An isoleucine on a helix of the target, a ParB/Sulfiredoxin domain-containing protein from unclassified Mesotoga, offers a binder two handles: a nonpolar side chain to pack against and a backbone open to hydrogen bonding. The binder here is a nanobody. All structures and outcomes come from prediction rather than laboratory measurement.

Target sequence: MSERFKVRIEDLQPSQLYISKEKLRAIRKKETLKSVPVPVIDLDGKFVMADGHTRAIAAIIEGYDSIFIEITDEKLDLEEYKECVKWCVEEGVFTPYDLVERIINHDDYEVLWYERCERLHEELKLKRSSM

Starting nanobody: EVQLLESGGGEVQPGGSLRLSCAASGFTSGVRLMSWYRQAPGKQREWVSTIVTNGFIAYAESVKGRFTISRDNAKNTLYLQMSSLRAEDTAVYYCAALPVRPRRDNPNTREIYMYWGQGTLVTVKP

Structure prediction before any mutation:
């Protein structure tokens, strides 16, 4: 069982570049903002969001400046997350507040984000298998 | 100098309508979103509605279908059209804005501030 912490939203580093508009509407209907902590990775002294980006944007929209997080122990592919964070930093996405202007329709989200992540995943698999 | 100036409050009968305005000035890089909040006597401030600069709109469940948020980007003015007003809508209504901050290479600075207006009183007679 992971401990949960209340942190300021501005202290979180995103690992996604876009927010699906349709997912944002769905999360707001389910009222999950207050009860489910956002999973993070402690990566080189920074809390990197492993998931929950849509949840954080919903909180921003409703005027919260803090949310609950939990440090995840799951065996995540840290190389993938480091690359995703690199993309975020390169595009000026340093906090969830920087995603507010990046709310896009779901079809564009699939192409611009989901498919991009799938390509990274396959690239890393190929890199690792050629050693 | 950042300012948010609300107007349009007043006294109204149940079932009536009012339109609130909030003139925003001093946001040199613009705003990311603007919101309305309200605070009834003796209660905590509650969120009413938000509009994001890309057009995404959200409402608190208690006002959905009765209130309409809109924004005139050219005038940098936020509106709240209120209809079917009830006694429980009586409150001071506050405009709030989240500014666009210049892009930075150093994320360590804590400079994200929501700015608030002074409020405008809406009274719905019992």
């Amino acid at each position: 069982m992971s401990e949960r912490f209340k942190v300021r939203i501005e202290d979180l580093q995103p690992s996604q570049l876009y927010i699906s508009k349709e997912k944002l509407r769905a999360i707001r209907k389910k009222e999950t903002l207050k009860s489910v902590p956002v999973p993070v990775i402690d990566l080189d002294g920074k809390f990197v969001m492993a998931d929950g980006h849509t949840r954080a944007i919903a909180a921003i929209i409703e005027g919260y400046d803090s949310i609950f997080i939990e440090i995840t122990d799951e065996k995540l592919d840290l190389e993938e997350y480091k690359e995703c964070v690199k993309w975020c930093v390169e595009e000026g996405v340093f906090t969830p507040y920087d995603l507010v202007e990046r709310i896009i329709n779901h079809d564009d989200y699939e192409v611009l984000w989901y498919e991009r992540c799938e390509r990274l995943h396959e690239e890393l698999k190929l890199k690792r298998s050629s050693m | 100098e950042v300012q948010l100036l609300e107007s349009g409050g007043g006294e109204v009968q149940p079932g009536g309508s009012l339109r609130l305005s909030c003139a925003a000035s001093g946001f040199t890089s613009g705003v990311r979103l603007m919101s309305w909040y309200r605070q009834a006597p003796g209660k905590q401030r509650e969120w009413v509605s938000t509009i994001v600069t890309n057009g995404f709109i959200a409402y608190a469940e208690s006002v959905k279908g009765r209130f309409t948020i809109s924004r005139d980007n050219a005038k940098n003015t936020l509106y709240l059209q209120m209809s079917s007003l009830r006694a429980e809508d009586t409150a001071v209504y506050y405009c709030a804005a989240l500014p666009v901050r210049p892009r930075r290479d150093n994320p360590n600075t804590r400079e994200i501030y929501m700015y608030w207006g002074q409020g405008t009183l809406v009274t719905v007679k019992p």

Numbering is sequential along each chain and follows no antibody scheme. The isoleucine is target Ile61, and the nanobody's Trp47 and Thr50 both hydrogen-bond to its backbone. In the second binding loop, CDR2, Phe56 lies against target Lys21, Leu24, Arg25 and Ile61. Arg32 in CDR1 forms salt bridges with target Asp98 and Glu101, while Leu98 and Ile112 in CDR3 rest on target Tyr97.

## Design 1: Position 53

With Thr53→Ser in CDR2, the modelled interface improves. Both side chains only graze target Glu101, so the contacts do not explain why shedding a methyl group helps. This design becomes the reference, the best so far, on which further changes are made and judged.

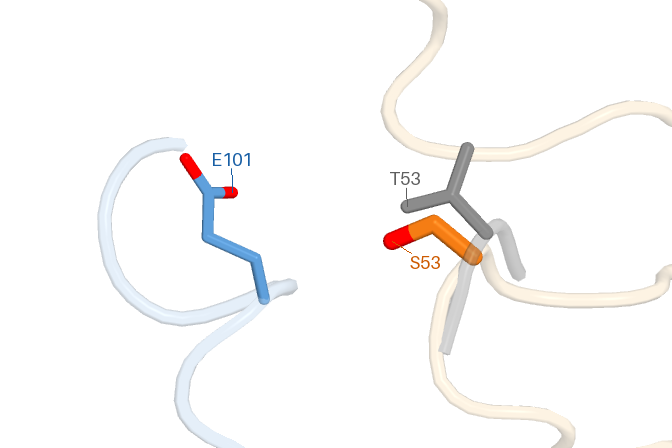
Thr53→Ser beside target Glu101, with the old side chain gray, the new one orange and the target blue. In every panel, a dashed line is a polar contact in that particular model; the discussion ignores those that don't recur across predictions.

## Design 2: Positions 108 and 114

Asn108→Gln and Met114→Arg are made together in CDR3, and the modelled interface improves. Position 108 has no steady partner before or after. Methionine also had none, but Arg114 hydrogen-bonds to the backbone of target Ile60 and lies against Gly63. A long hydrogen-bond donor plausibly suits this spot, although this design alone cannot divide the credit. Both changes enter the reference.

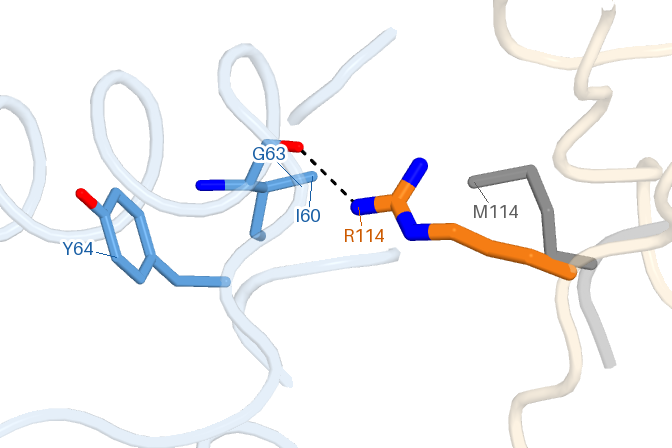
Met114→Arg with target Ile60, Gly63 and Tyr64.

## Design 3: Position 56

Phe56→Lys in CDR2 makes the modelled interface deteriorate sharply. In the reference, the ring covers target Lys21, Leu24 and Ile61; with lysine, the nanobody cannot be placed reliably. Losing a broad nonpolar surface and adding positive charge near target Lys21 and Arg25 probably both contribute. Phe56 stays.

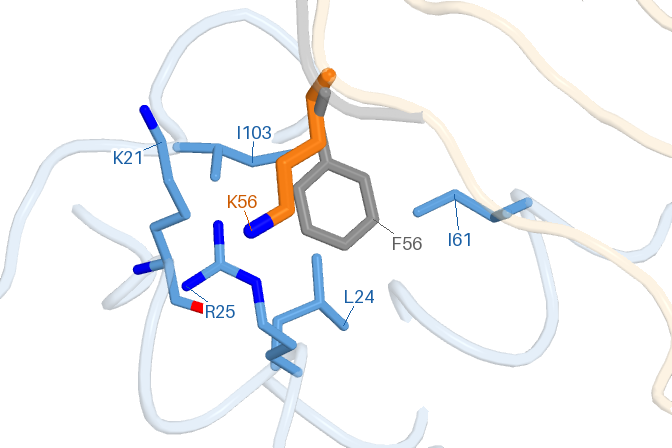
Phe56→Lys laid onto the earlier pose, with target Lys21, Leu24, Arg25, Ile61 and Ile103.

## Design 4: Position 33

After Leu33→Val in CDR1, the modelled interface deteriorates greatly. Leucine only brushes target Ile60, Ile61 and Val100, yet valine leaves no dependable binding arrangement. Such light contacts hardly explain the loss, though the shorter, beta-branched residue may alter the loop's shape. Leucine is retained.

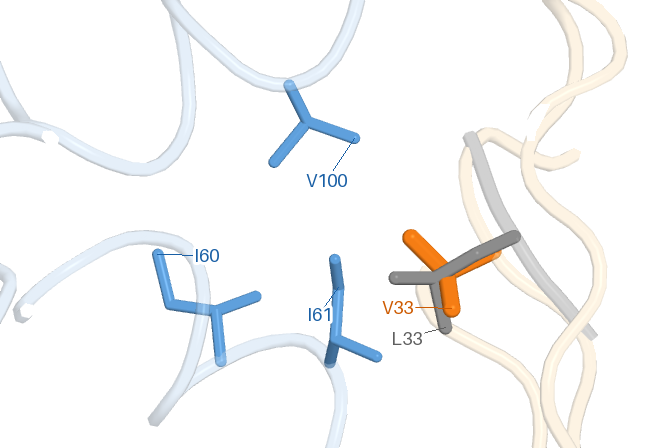
Leu33→Val near target Ile60, Ile61 and Val100.

## Design 5: Positions 50 and 59

When CDR2 takes Thr50→Val and Tyr59→Trp, the modelled interface deteriorates. Valine still touches target Ile61 but lacks the hydroxyl that bonded to its backbone, and the nanobody's Val52 and Phe56 lose their packing on that isoleucine. Position 59 keeps its backbone hydrogen bond to target Arg28. The missing hydroxyl is a likely but untested cause, and neither change is kept.

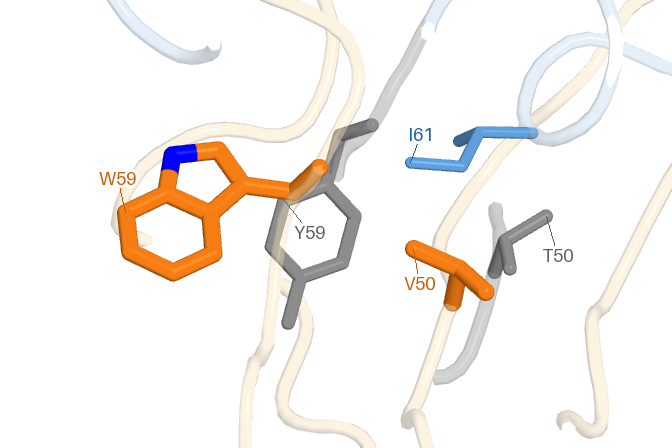
Thr50→Val and Tyr59→Trp with target Ile61.

## Design 6: Position 59

Tyr59→Gln leaves the modelled interface essentially unchanged. The hydrogen bond to target Arg28 persists, as it uses the nanobody's backbone, which may explain why the side chain matters little here. The reference keeps tyrosine.

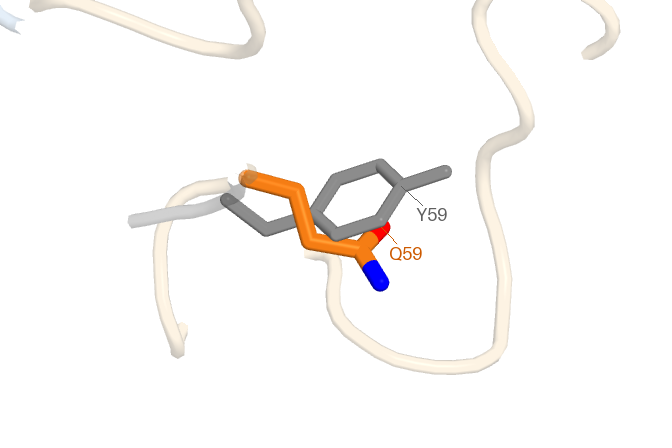
Tyr59→Gln, with no target residue near enough to draw.

## Design 7: Position 114

With Arg114→Phe in CDR3, the modelled interface deteriorates severely. The ring cannot donate arginine's hydrogen bond to target Ile60, gives up the contact with Gly63 and merely skims Tyr97. Bulk appears to be no substitute for a polar tip, and arginine remains.

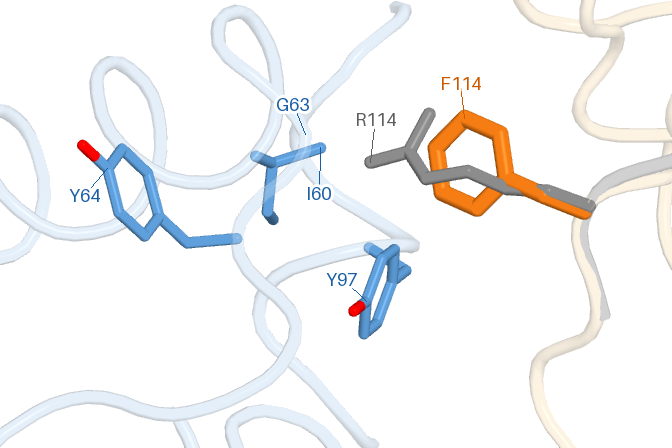
Arg114→Phe with target Ile60, Gly63, Tyr64 and Tyr97.

## Design 8: Positions 52 and 114

Val52→Leu in CDR2 accompanies Arg114→Lys, and the modelled interface deteriorates sharply. Valine touched both Ile61 and Val100 of the target, whereas leucine keeps only Ile61. Lysine preserves the charge but bonds to the backbone of target Gly63 instead of Ile60. Either conservative change could spoil a close geometric fit, and both are dropped.

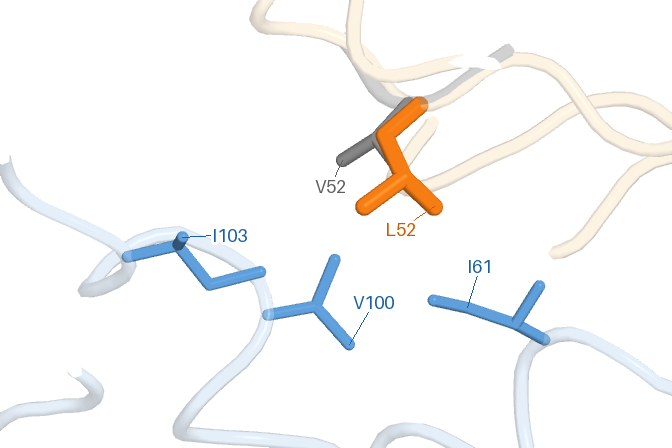
Val52→Leu with target Ile61, Val100 and Ile103.

## Design 9: Position 108

Gln108→Asn restores the starting residue, and the modelled interface holds level. Neither amide has a lasting target contact, although the nanobody's Arg114 gains a salt bridge to target Asp65. By separating the changes of design 2, this reversal points to Met114→Arg as the source of that gain. The reference retains Gln108.

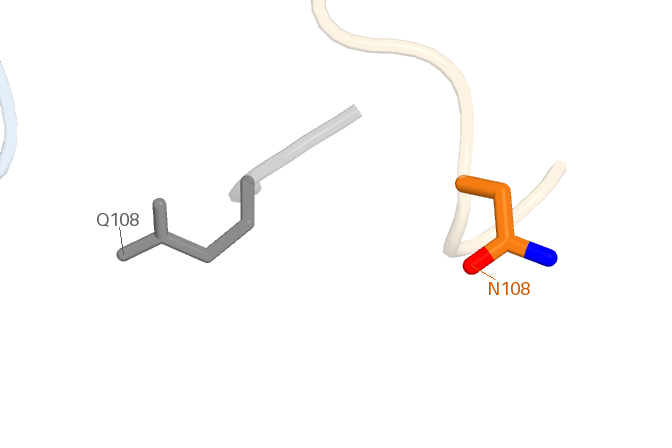
Gln108→Asn, with the old binder laid onto the new pose and no target residue close enough to draw.

## Design 10: Positions 54 and 98

Pairing Asn54→Leu in CDR2 with Leu98→Tyr in CDR3 makes the modelled interface deteriorate greatly. Leu54 rests on target Glu101 but cannot reproduce asparagine's hydrogen bond to the Ile103 backbone. Tyr98 still meets target Tyr97, while the nanobody's Ile112 loses that contact and Arg114 trades target Ile60 and Gly63 for Asp65. The lost amide, crowding by the new ring, or both may be responsible. Neither change is adopted.

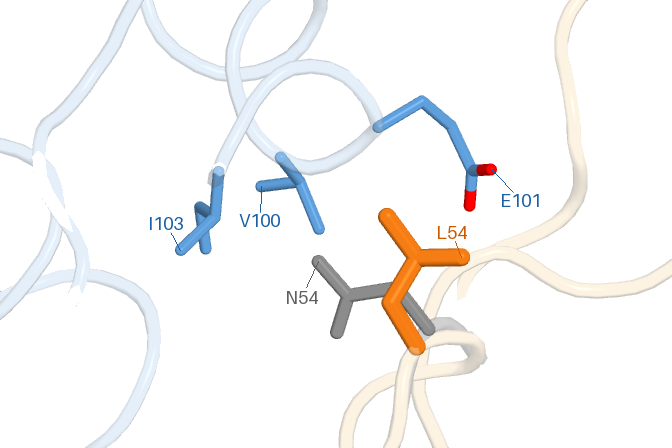
Asn54→Leu with target Val100, Glu101 and Ile103.

## Design 11: Position 33

Under Leu33→Arg, the modelled interface deteriorates severely. Leucine's faint contacts with target Ile60, Ile61 and Val100 give way to an uncertain placement of the whole nanobody. Charge may sit poorly among these nonpolar groups, but since valine also fails, shape probably matters too. The change is discarded.

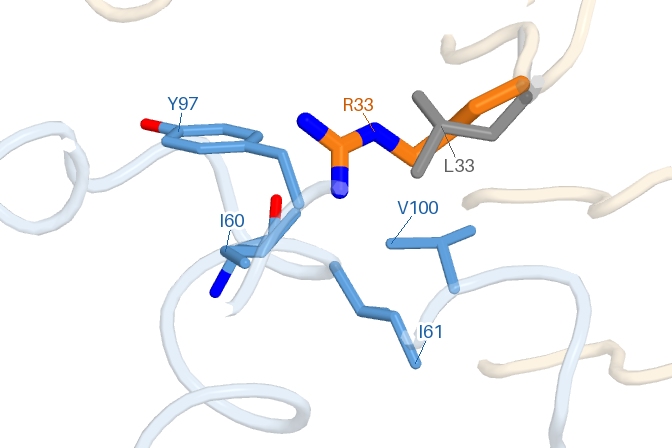
Leu33→Arg laid onto the earlier pose, with target Ile60, Ile61, Tyr97 and Val100.

## Design 12: Positions 58 and 59

CDR2 receives Ala58→Tyr and Tyr59→Glu, and the modelled interface deteriorates. Alanine lay against target Arg28; the much larger tyrosine meets Ile61 instead, and the nanobody's Val52 and Phe56 lose their hold there. Glu59 maintains the backbone bond to Arg28. Tyr58 may displace its neighbours, though an effect of the new charge cannot be excluded. The reference stands.

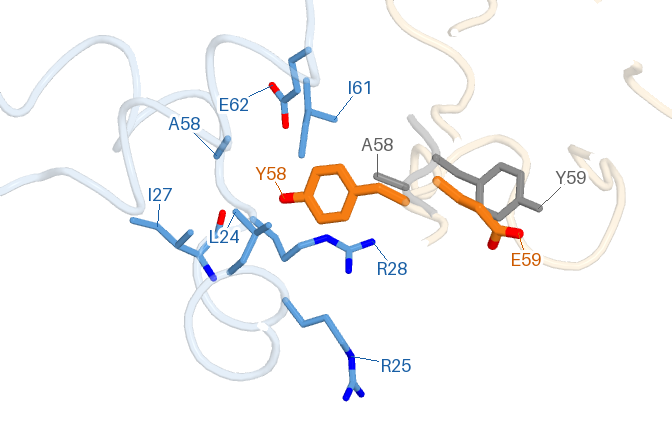
Ala58→Tyr and Tyr59→Glu with target residues including Leu24, Arg25, Arg28, Ile61 and Glu62.

## Design 13: Positions 33 and 98

With Leu33→Tyr and Leu98→His, the modelled interface deteriorates sharply. Leu33 sat at the edge of the target's nonpolar patch and Leu98 against its Tyr97, but the new complex is too uncertain to assign contacts. The result fits the sensitivity of position 33 without clearing histidine of blame. Both leucines stay.

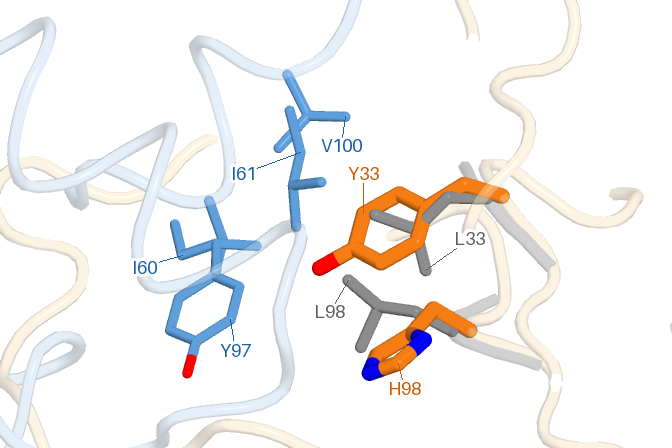
Leu33→Tyr and Leu98→His laid onto the earlier pose, with target Ile60, Ile61, Tyr97 and Val100.

## Design 14: Position 35

Ser35→Asp in CDR1 causes the modelled interface to deteriorate greatly. Either residue scarcely reaches target Ile61, but the nanobody's Val52 now loses its packing on Ile61, as does Arg114 on target Gly63. A carboxylate is costly to shield from water beside nonpolar groups, which may account for the disturbance. Serine is kept.

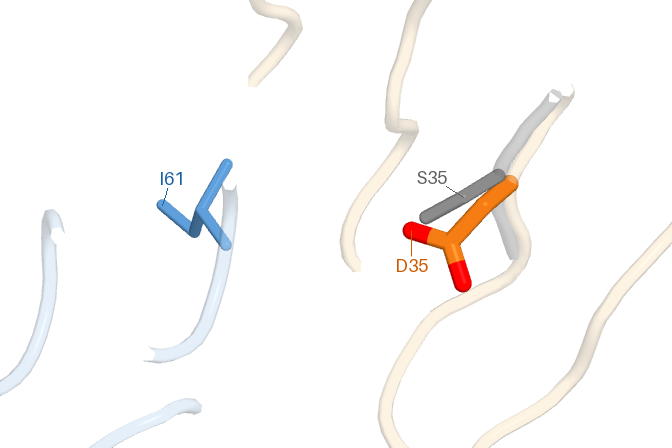
Ser35→Asp beside target Ile61.

## Design 15: Position 99

Following Pro99→Gln in CDR3, the modelled interface improves. Neither residue steadily touches the target, so the effect seems indirect: removing proline's backbone constraint may let the loops resettle. The nanobody's Ser53 gains a hydrogen bond to target Glu101, Phe56 reaches target Ile103, and the nanobody's own Val100 meets target Tyr97. Meanwhile Arg32 lets go of target Tyr97 and Asp98. Gln99 joins the reference.

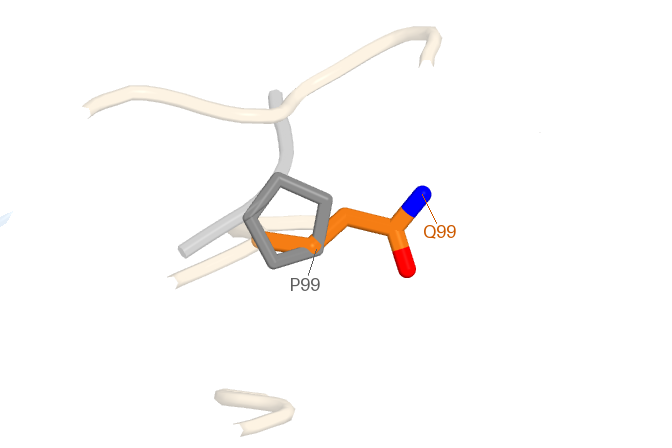
Pro99→Gln, with no target residue within drawing range.

## Design 16: Position 108

Gln108→Tyr leaves the modelled interface about the same. In the current reference, glutamine lies against target Phe94, and tyrosine does likewise. An aromatic ring apparently adds little to this contact, so glutamine stays.

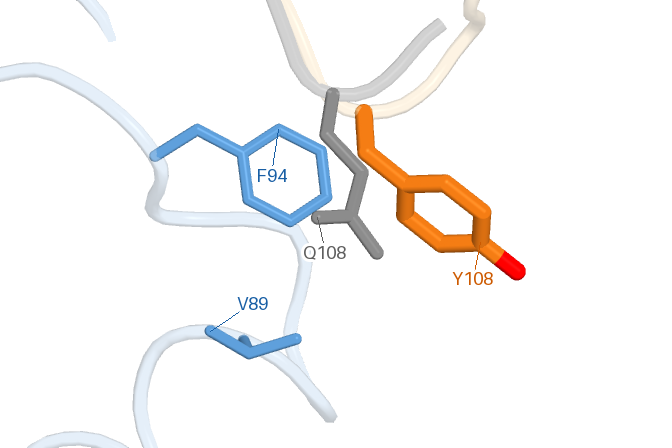
Gln108→Tyr with target Val89 and Phe94.

## The resulting nanobody

Design 15 is the best overall, carrying Thr53→Ser, Pro99→Gln, Asn108→Gln and Met114→Arg. Its modelled interface is confidently predicted and improves greatly on the start.

Final sequence: EVQLLESGGGEVQPGGSLRLSCAASGFTSGVRLMSWYRQAPGKQREWVSTIVSNGFIAYAESVKGRFTISRDNAKNTLYLQMSSLRAEDTAVYYCAALQVRPRRDNPQTREIYRYWGQGTLVTVKP

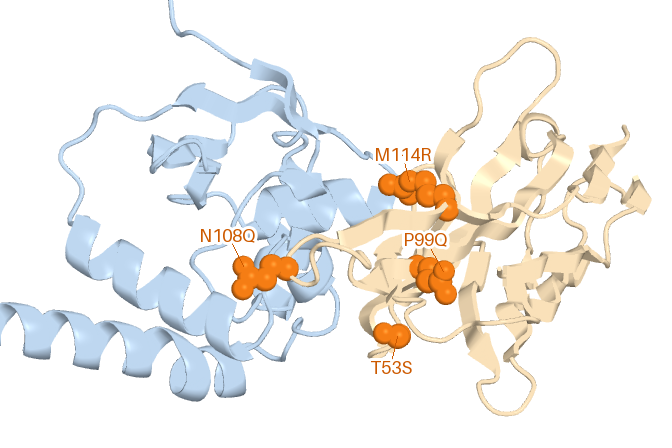
The whole final complex, with the target pale blue, the nanobody pale orange and side chains that differ from the start as orange spheres.

## What the target asks of a binder

The predictions favor nonpolar packing around target Ile61, supplied by the nanobody's Leu33, Trp47, Val52 and aromatic Phe56. A second cluster, the nanobody's Leu98, Val100 and Ile112, sets aliphatic side chains against target Tyr97.

Around these patches, they favor side chains that hydrogen-bond to the target's backbone: Trp47 and Thr50 to Ile61, Asn54 to Ile103, and Arg114 to the stretch from Ile60 to Tyr64, with Tyr64 its final partner. The nanobody's Arg32 and Arg110 complement target Glu101 and Asp98, respectively. Serine is preferred to threonine at binder position 53, and glutamine to proline at 99, while positions 59 and 108 tolerate the single changes tried.

The predictions argue against replacing Leu33, putting lysine at 56 or aspartate at 35, and exchanging Arg114 for a nonpolar ring. More tentatively, since the evidence comes from paired changes, they disfavor removing the polar groups at 50 and 54 or adding bulk at 52, 58 and 98.